Shaping a nanobody against a bacterial acylphosphatase

The target was a bacterial acylphosphatase, a small enzyme that hydrolyses acyl phosphates. The site was a mostly helical surface with a few adjoining loop residues, and the binder was a nanobody. All structures and binding effects described here were computed, and experiments would be needed to confirm them.

Target sequence: MAIAKRLIISGRVQGVGFRYFAQSTALAYKLKGWVRNLSDGTVELHVEGEESNYESFKQALRDGNRFVGVEHIHETESSEEGHRKFDIRY

Starting nanobody: EVQLVESGGGLVQPGGSLRLSCAASGRTIVHYTLAWYRQAPGKGRELVAGISVLNDTKYADSVKGRFTISRDNAKNTLYLQMNSLRPEDTAVYYCAAVPVGYSGGLSYEESAMEYWGQGTLVTVSS

A model of the two together, with the target as the first chain:
């Protein structure tokens, strides 16, 4: 089942390569959308794709990596925007 | 940190079969791209097979139809079923892993792999 979600992510997520981590992880899970930094130190994502792949993607973000540390993911429902790739926005 | 330990290697006659296992510890492999590589004496290490987090598989041409890669995330284990073995399959076999979010991992570049096992020797000889 296809989904569209908006995420606001807090933690050690700016200045640590998070946007590239998110983009590469989304590619691995065949998800579309975008990621951008917000001025308050959080990161915003829009994610579209298969629900089970999205759930795996979200867990991969929670697991993080050596440099990325996710403390909280605030998830809301969103509308499909028709993205064909997963972009980093500035 | 992930530790990888291969097992199941040994001596087998041509036409025989072996099943290699790669037990992972330290972290779950659920979000990892996994692969088997091999290195024959005097040669470089080459990709044998790879498996993505979505179970998409890739095989070297020399092993297609004879080898099958699989993963069991619940057991934290990667497998390689090798059938119809030939003398040219003789090599040390290595399992390798890289977490998702690493750009070279989906192409199975050797340099993209972050964790490596110690290797298990497979000898195919009469």
């Amino acid at each position: 089942m296809a989904i569209a979600k908006r995420l606001i992510i807090s933690g050690r997520v700016q200045g640590v390569g998070f946007r590239y981590f998110a983009q590469s992880t989304a590619l691995a899970y065949k998800l579309k959308g975008w990621v951008r930094n917000l001025s308050d130190g959080t990161v915003e994502l829009h994610v579209e794709g298969e629900e089970s792949n999205y759930e795996s993607f979200k867990q991969a973000l929670r697991d993080g990596n050596r440099f990325v540390g996710v403390e909280h993911i605030h998830e809301t429902e969103s509308s499909e925007e028709g993205h064909r790739k997963f972009d980093i926005r500035y | 940190e992930v530790q990888l330990v291969e097992s199941g290697g040994g001596l087998v006659q041509p036409g025989g079969s072996l099943r290699l296992s790669c037990a992972a510890s330290g972290r779950t492999i659920v979000h990892y791209t996994l692969a088997w590589y091999r290195q024959a004496p005097g040669k470089g290490r080459e990709l044998v097979a790879g498996i993505s987090v979505l179970n998409d598989t890739k095989y070297a041409d020399s092993v297609k139809g004879r080898f099958t890669i699989s993963r069991d995330n619940a057991k934290n284990t990667l497998y390689l079923q090798m059938n119809s073995l030939r003398p040219e399959d003789t090599a040390v076999y290595y399992c390798a892993a890289v977490p998702v979010g690493y750009s070279g991992g989906l192409s199975y570049e050797e340099s993209a792999m972050e964790y490596w096992g110690q290797g298990t020797l497979v000898t195919v000889s009469s």

Residues were numbered sequentially along each chain, without an antibody scheme. At the start, H31 in the binder's CDR1 hydrogen-bonded to target Y29 and lay against target S56, Q59 and A60. In CDR2, V53 and L54 covered the area around target Y29, and D56 paired with target K30. In CDR3, V100 and L106 both met target A28. Each variant was made from the best design so far, called the working design, and compared with it.

The first edit, Y102->E, replaced a CDR3 tyrosine that had no steady target contact. When it was applied, predicted binding went up, and the edit was kept. The glutamate only grazed target S24 and N65, so the contacts left the gain largely unexplained.

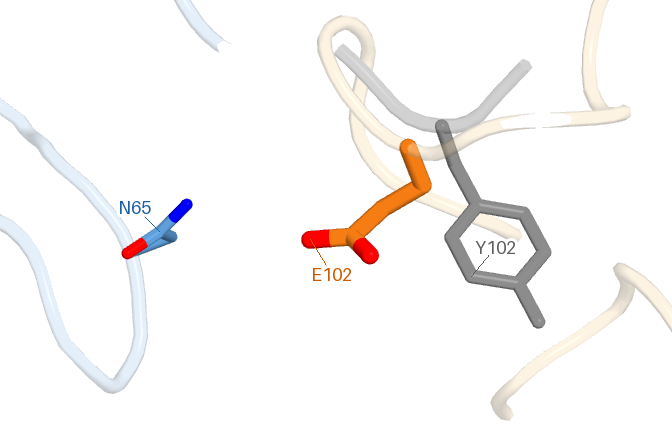
Y102->E near target N65, with the old side chain in gray, the new one in orange and target residues in blue. Only one of the repeated predictions is pictured each time, with dashes for its possible hydrogen bonds; only those that persist from model to model count as bonds in the text.

D56->K reversed the charge of the CDR2 aspartate that formed a salt bridge with target K30. Carrying this edit, the binder was predicted to bind far worse than the working design. It could not be placed reliably on the target, probably because an attractive pair had become two positive charges.

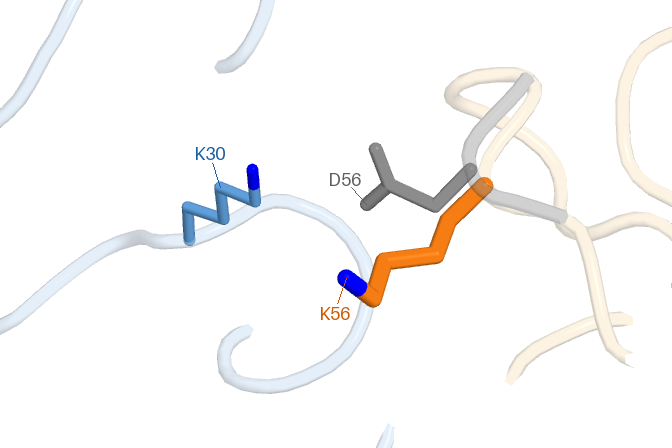
D56->K shown with target K30.

D56->Q put a neutral amide in place of the same salt-bridging aspartate. Modelled binding deteriorated sharply, again with no dependable complex. Since glutamine would not repel target K30, losing the negative charge was apparently damaging enough, although the extra length may also have mattered.

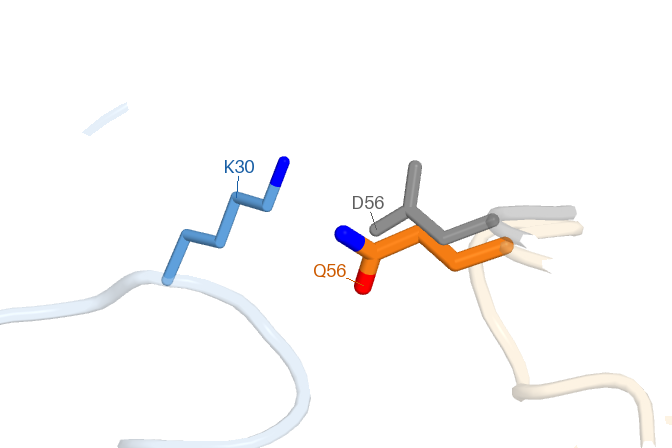
D56->Q shown with target K30.

L54->D changed the CDR2 leucine that rested against target Y29, K30 and N53. As I read the prediction, this was a large loss for binding. No convincing bound arrangement emerged. Despite the nearby target lysine, a short, charged group was probably a poor substitute for leucine's nonpolar surface.

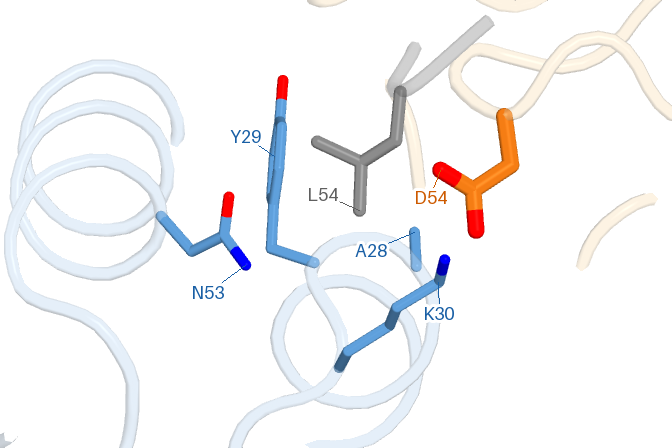
L54->D among target A28, Y29, K30 and N53.

T33->I altered a CDR1 threonine with no lasting target contact. In the model, this variant looked like a better binder than the working design, and it was carried forward. I33 made no steady contact either, but the backbones of binder V100, S103 and G104 all gained hydrogen bonds to target S24. The isoleucine may have acted indirectly, by supporting a CDR3 shape that fitted the helix.

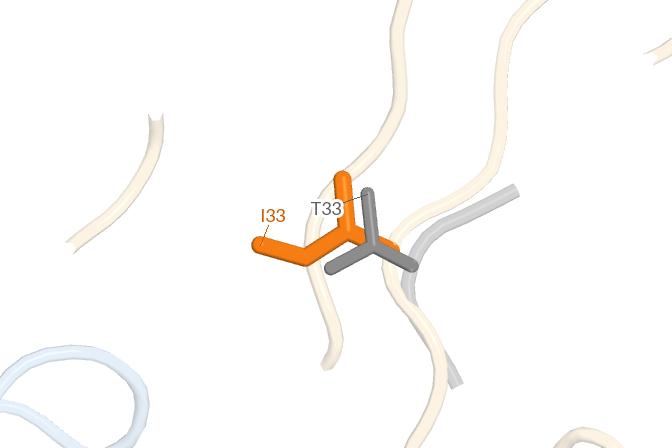
T33->I, with no target residue close enough to be drawn.

G101->F added an aromatic ring to a CDR3 glycine that skimmed target Y20, F21, S24 and T25. At a glance, the edit seemed to hurt predicted binding. F101 leaned on target F21 and N65, and binder H31 gained a hydrogen bond to target D63, but the backbone of binder S103 lost its bond to target S24. Making room for the ring may have displaced the loop.

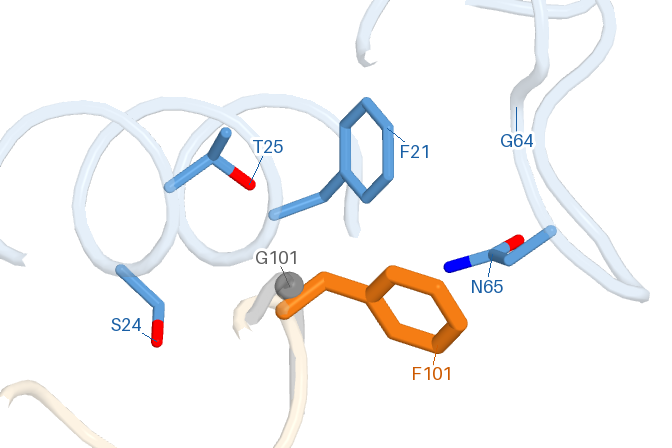
G101->F with target F21, S24, T25, G64 and N65.

V100->I lengthened a CDR3 valine that sat against target T25 and A28 and bonded to target S24 through its backbone. With this edit applied, computed binding went down steeply. I100 touched target T25, A28 and Y29, and binder H31 bonded to target D63, but the backbone bonds from binder positions 100, 103 and 104 to target S24 disappeared. One extra carbon seemed enough to shift the loop on the helix.

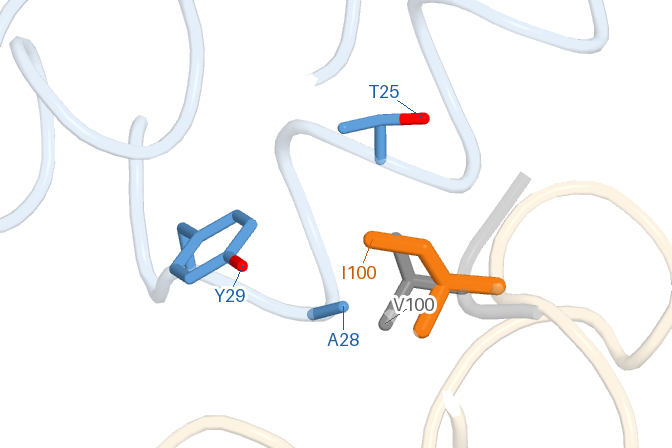
V100->I beside target T25, A28 and Y29.

G101->S placed a small polar side chain on the glycine that brushed target Y20, F21, S24 and T25. Carrying it, the binder was expected to bind much worse than the working design. The serine met target F21, and the contacts did not explain so large a drop. Perhaps the loop needed backbone angles that glycine adopts most easily.

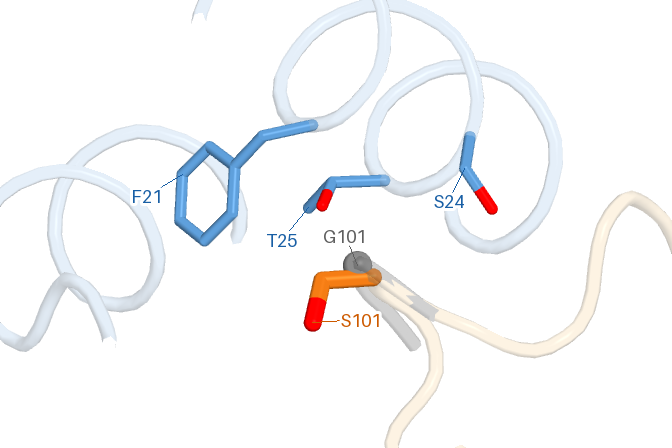
G101->S beside target F21, S24 and T25.

V100->F put a ring in place of the valine lying over target S24, T25 and A28. Predicted binding after this edit deteriorated greatly, and the model found no reliable placement. Together with the isoleucine result, this suggested a space with little room for anything larger than valine.

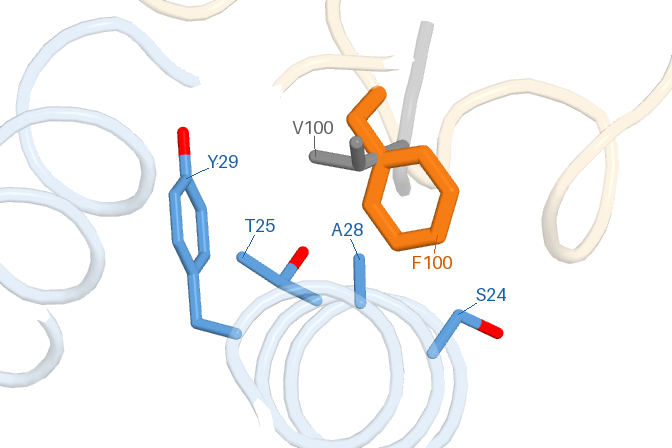
V100->F with target S24, T25, A28 and Y29.

G105->Y replaced another CDR3 glycine, which lightly touched target S24 and L27. By my reading, the computed result was a loss for binding. The tyrosine found no steady partner, and although binder H31 gained contact with target Q59, the CDR3 backbone bonds to target S24 were lost. The added bulk probably rearranged the loop.

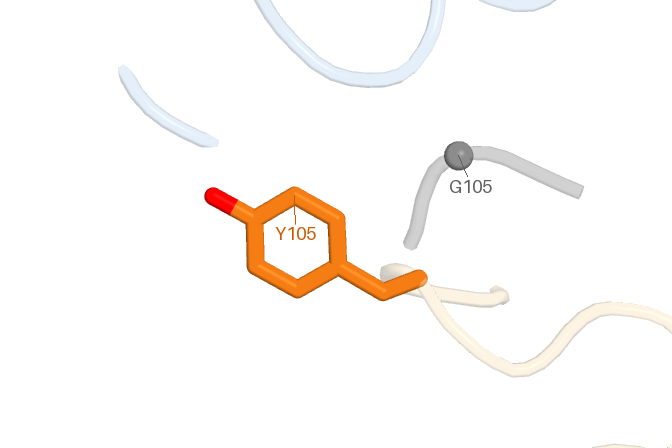
G105->Y, with the old binder laid onto the new pose and no target residue close enough to be drawn.

The next variant combined V30->I in CDR1, N55->G in CDR2, and E102->Y and L106->V in CDR3. Binder V30 had grazed target Y29, N55 had no steady partner, E102 by now hydrogen-bonded to target N65, and L106 rested on target A28. This variant looked like a far worse binder than the working design in the prediction. Binder positions 30, 55 and 106 behaved much as before, but Y102 lay against target N65 without the hydrogen bond, and binder V100 and S103 lost their backbone bonds to target S24. Those losses offered a plausible reason, though no single edit could be blamed.

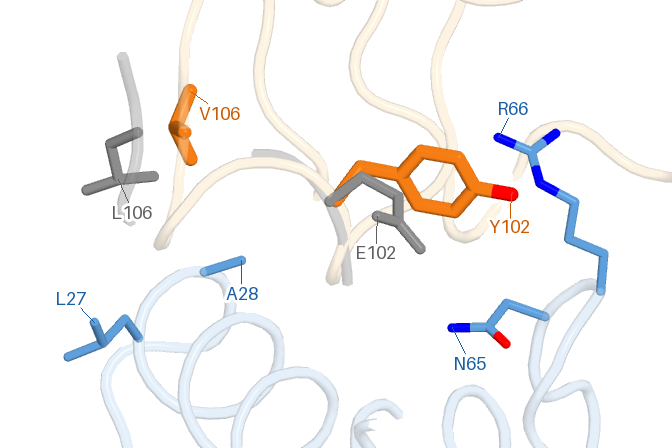
E102->Y and L106->V with target L27, A28, N65 and R66.

L54->N exchanged the leucine lying on target Y29, K30 and N53 for a neutral polar residue of similar size. In short, it seemed to hurt modelled binding badly. No trustworthy complex was found. With aspartate also having fared poorly, the likely requirement here was hydrophobic character.

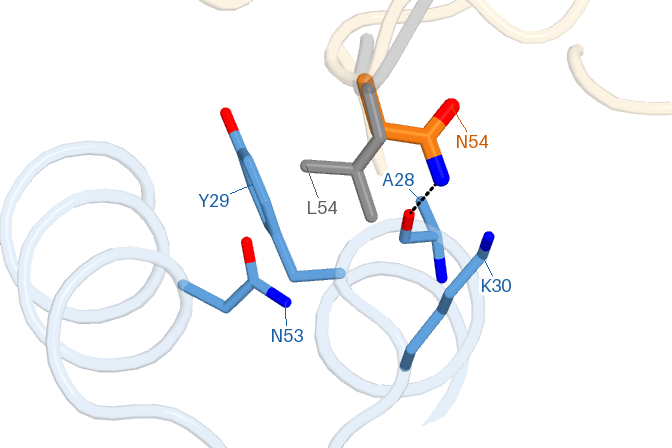
L54->N among target A28, Y29, K30 and N53.

Another variant brought together V30->K in CDR1, V53->P in CDR2, and P99->Y and S103->I in CDR3. Binder V30 had brushed target Y29, V53 had covered target A28 and Y29, P99 had no steady contact, and S103 had bonded to target S24 through both backbone and side chain. When these edits were applied, predicted binding went up, and all four entered the working design. Binder K30 hydrogen-bonded to target Q59, P53 stayed against target Y29, and Y99 met target F21 while bonding to the backbone of target A60. Binder H31 and V100 also gained contact with target S56 and Y29, respectively, whereas I103 only grazed target S24. The new interactions presumably outweighed the lost serine bonds, but the credit belonged to the set.

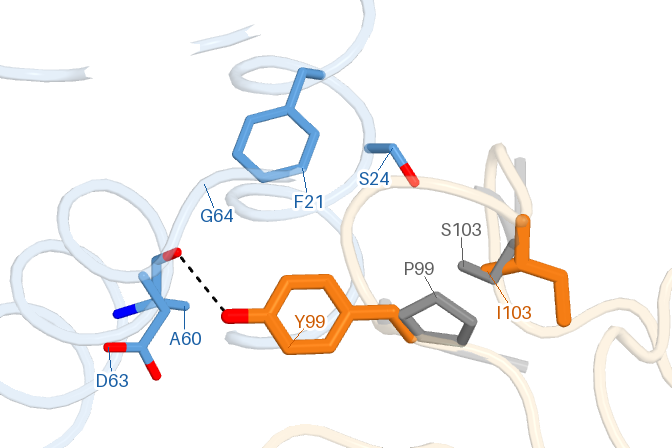
P99->Y and S103->I with target F21, S24, A60, D63 and G64.

L54->G removed the side chain that covered target Y29, K30 and N53. Carrying this edit, the binder was computed to bind far worse than the working design. The glycine backbone hydrogen-bonded to target A28 and K30, and binder L106 reached target S24, but binder Y99 and E102 lost their bonds to target A60 and N65. The new bonds apparently could not replace leucine's nonpolar contact.

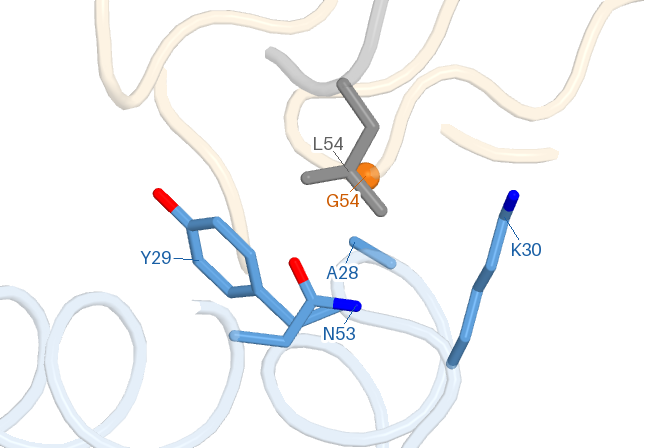
L54->G among target A28, Y29, K30 and N53.

G101->P put a rigid residue where glycine had skimmed target Y20, F21, S24 and T25. Expected binding deteriorated severely, and the binder had no well-defined position on the target. Proline restricts the backbone and removes its amide hydrogen, so this fitted the idea that the loop depended on glycine's freedom or small size.

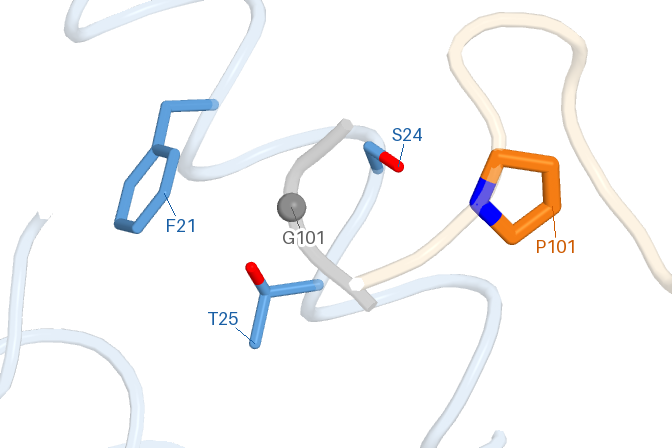
G101->P, with the variant laid onto the earlier design's pose, beside target F21, S24 and T25.

K30->V, L54->W, Y99->W and G101->F were then made together, across all three CDRs. Binder K30 had bonded to target Q59, L54 had covered target Y29, K30 and N53, Y99 had engaged target F21 and A60, and G101 had skimmed the helix around target S24. I read the prediction as a heavy loss for binding. No reliable complex remained to inspect. Three enlarged side chains may have crowded the interface, and G101->F had already been unfavorable alone, but the effects could not be separated.

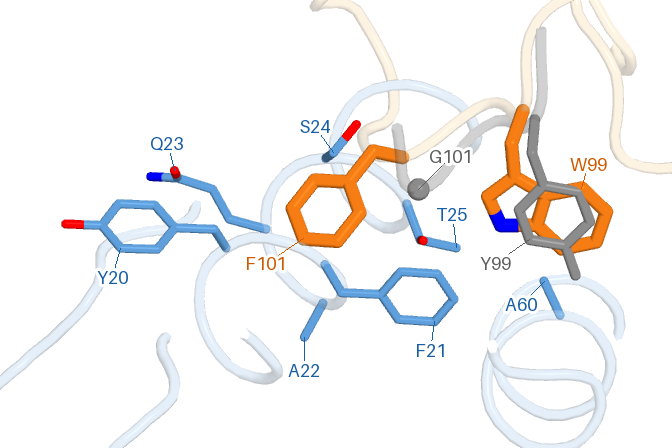
Y99->W and G101->F, with the variant laid onto the earlier design's pose, beside target Y20 through T25 and A60.

E102->F replaced the CDR3 glutamate that hydrogen-bonded to target N65. The modelled variant looked like a worse binder than the working design. Phenylalanine lay against target N65 but could not supply that bond. This agreed with the earlier preference for glutamate over tyrosine, and suggested that the target amide was better served by a carboxylate than by a ring.

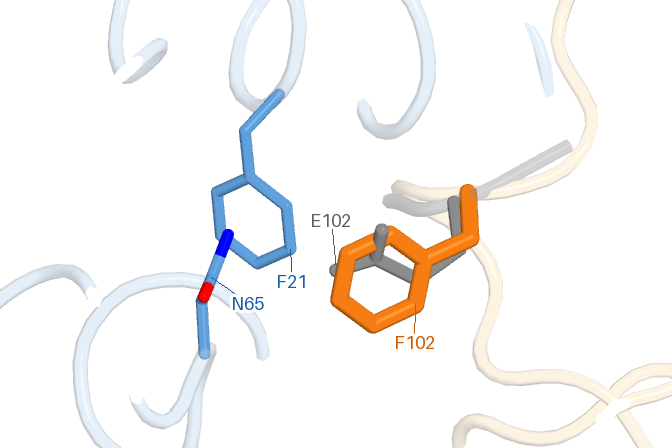
E102->F near target F21 and N65.

Y99->L changed the CDR3 tyrosine that touched target F21 and bonded to the backbone of target A60. Put briefly, it seemed to hurt predicted binding a great deal. Leucine contacted target F21 and N65 but lacked the hydrogen bond, and binder V100 lost contact with target T25. Tyrosine probably suited this spot by offering both a ring and a hydroxyl.

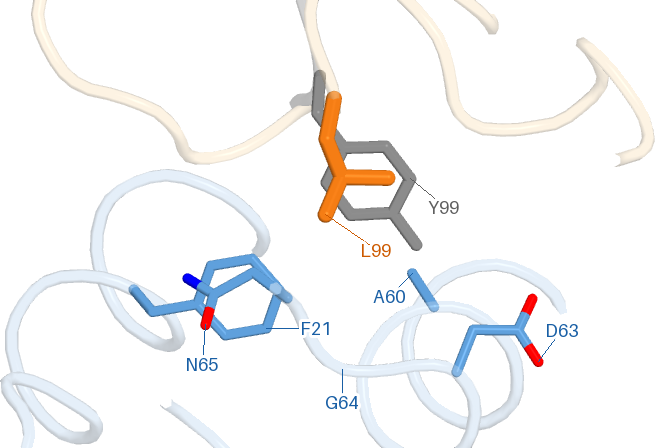
Y99->L with target F21, A60, D63, G64 and N65.

P53->E introduced a charge at the CDR2 proline resting on target Y29. Once it was applied, computed binding fell sharply. The glutamate lay against target A28 and Y29, and binder R27 gained a bond to the backbone of target G64, but binder L54 lost contact with target N53. Partly burying a carboxylate on a nonpolar patch was probably costly, and may have unsettled the neighboring leucine.

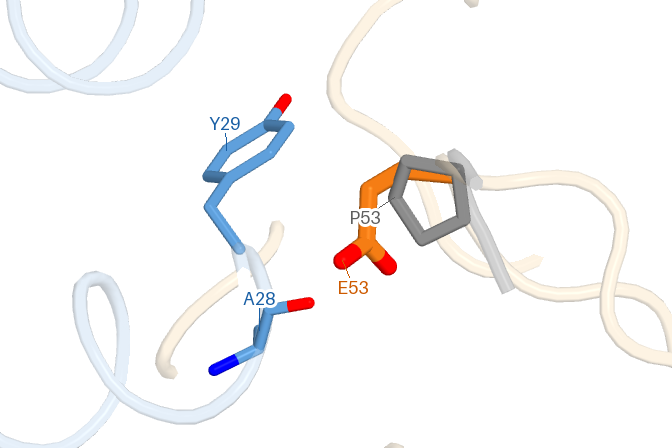
P53->E beside target A28 and Y29.

The best design overall carried V30->K, T33->I, V53->P, P99->Y, Y102->E and S103->I. It was predicted to bind far better than the starting nanobody, and its interface was modelled with confidence.

Final nanobody: EVQLVESGGGLVQPGGSLRLSCAASGRTIKHYILAWYRQAPGKGRELVAGISPLNDTKYADSVKGRFTISRDNAKNTLYLQMNSLRPEDTAVYYCAAVYVGEIGGLSYEESAMEYWGQGTLVTVSS

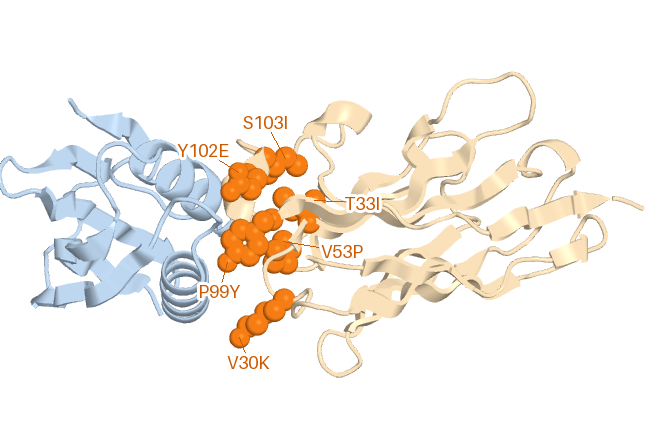
The whole final complex, with the target in pale blue, the binder in pale orange and the side chains that differ from the start as orange spheres.

For this target, the predictions favored a CDR2 with a compact nonpolar residue at 53, leucine at 54 against target Y29, K30 and N53, and aspartate at 56 paired with target K30. In CDR3 they favored valine at 100 and glycines at 101 and 105, with the backbones of V100 and G104 bonded to target S24. They also preferred tyrosine at 99, spanning target F21 and A60, and glutamate at 102, facing target N65. In CDR1, isoleucine at 33 appeared to help indirectly, while binder K30 and H31 supplied hydrogen bonds to target Q59, and H31 another to target Y29, though neither was tested alone.

The predictions disfavored removing the negative charge at binder position 56, adding one at 53, making 54 polar or stripping its side chain, placing a ring at 102, and enlarging 100, 101 or 105. Several such edits created new contacts yet lowered predicted binding, so an added contact had to be weighed against the fit it disturbed.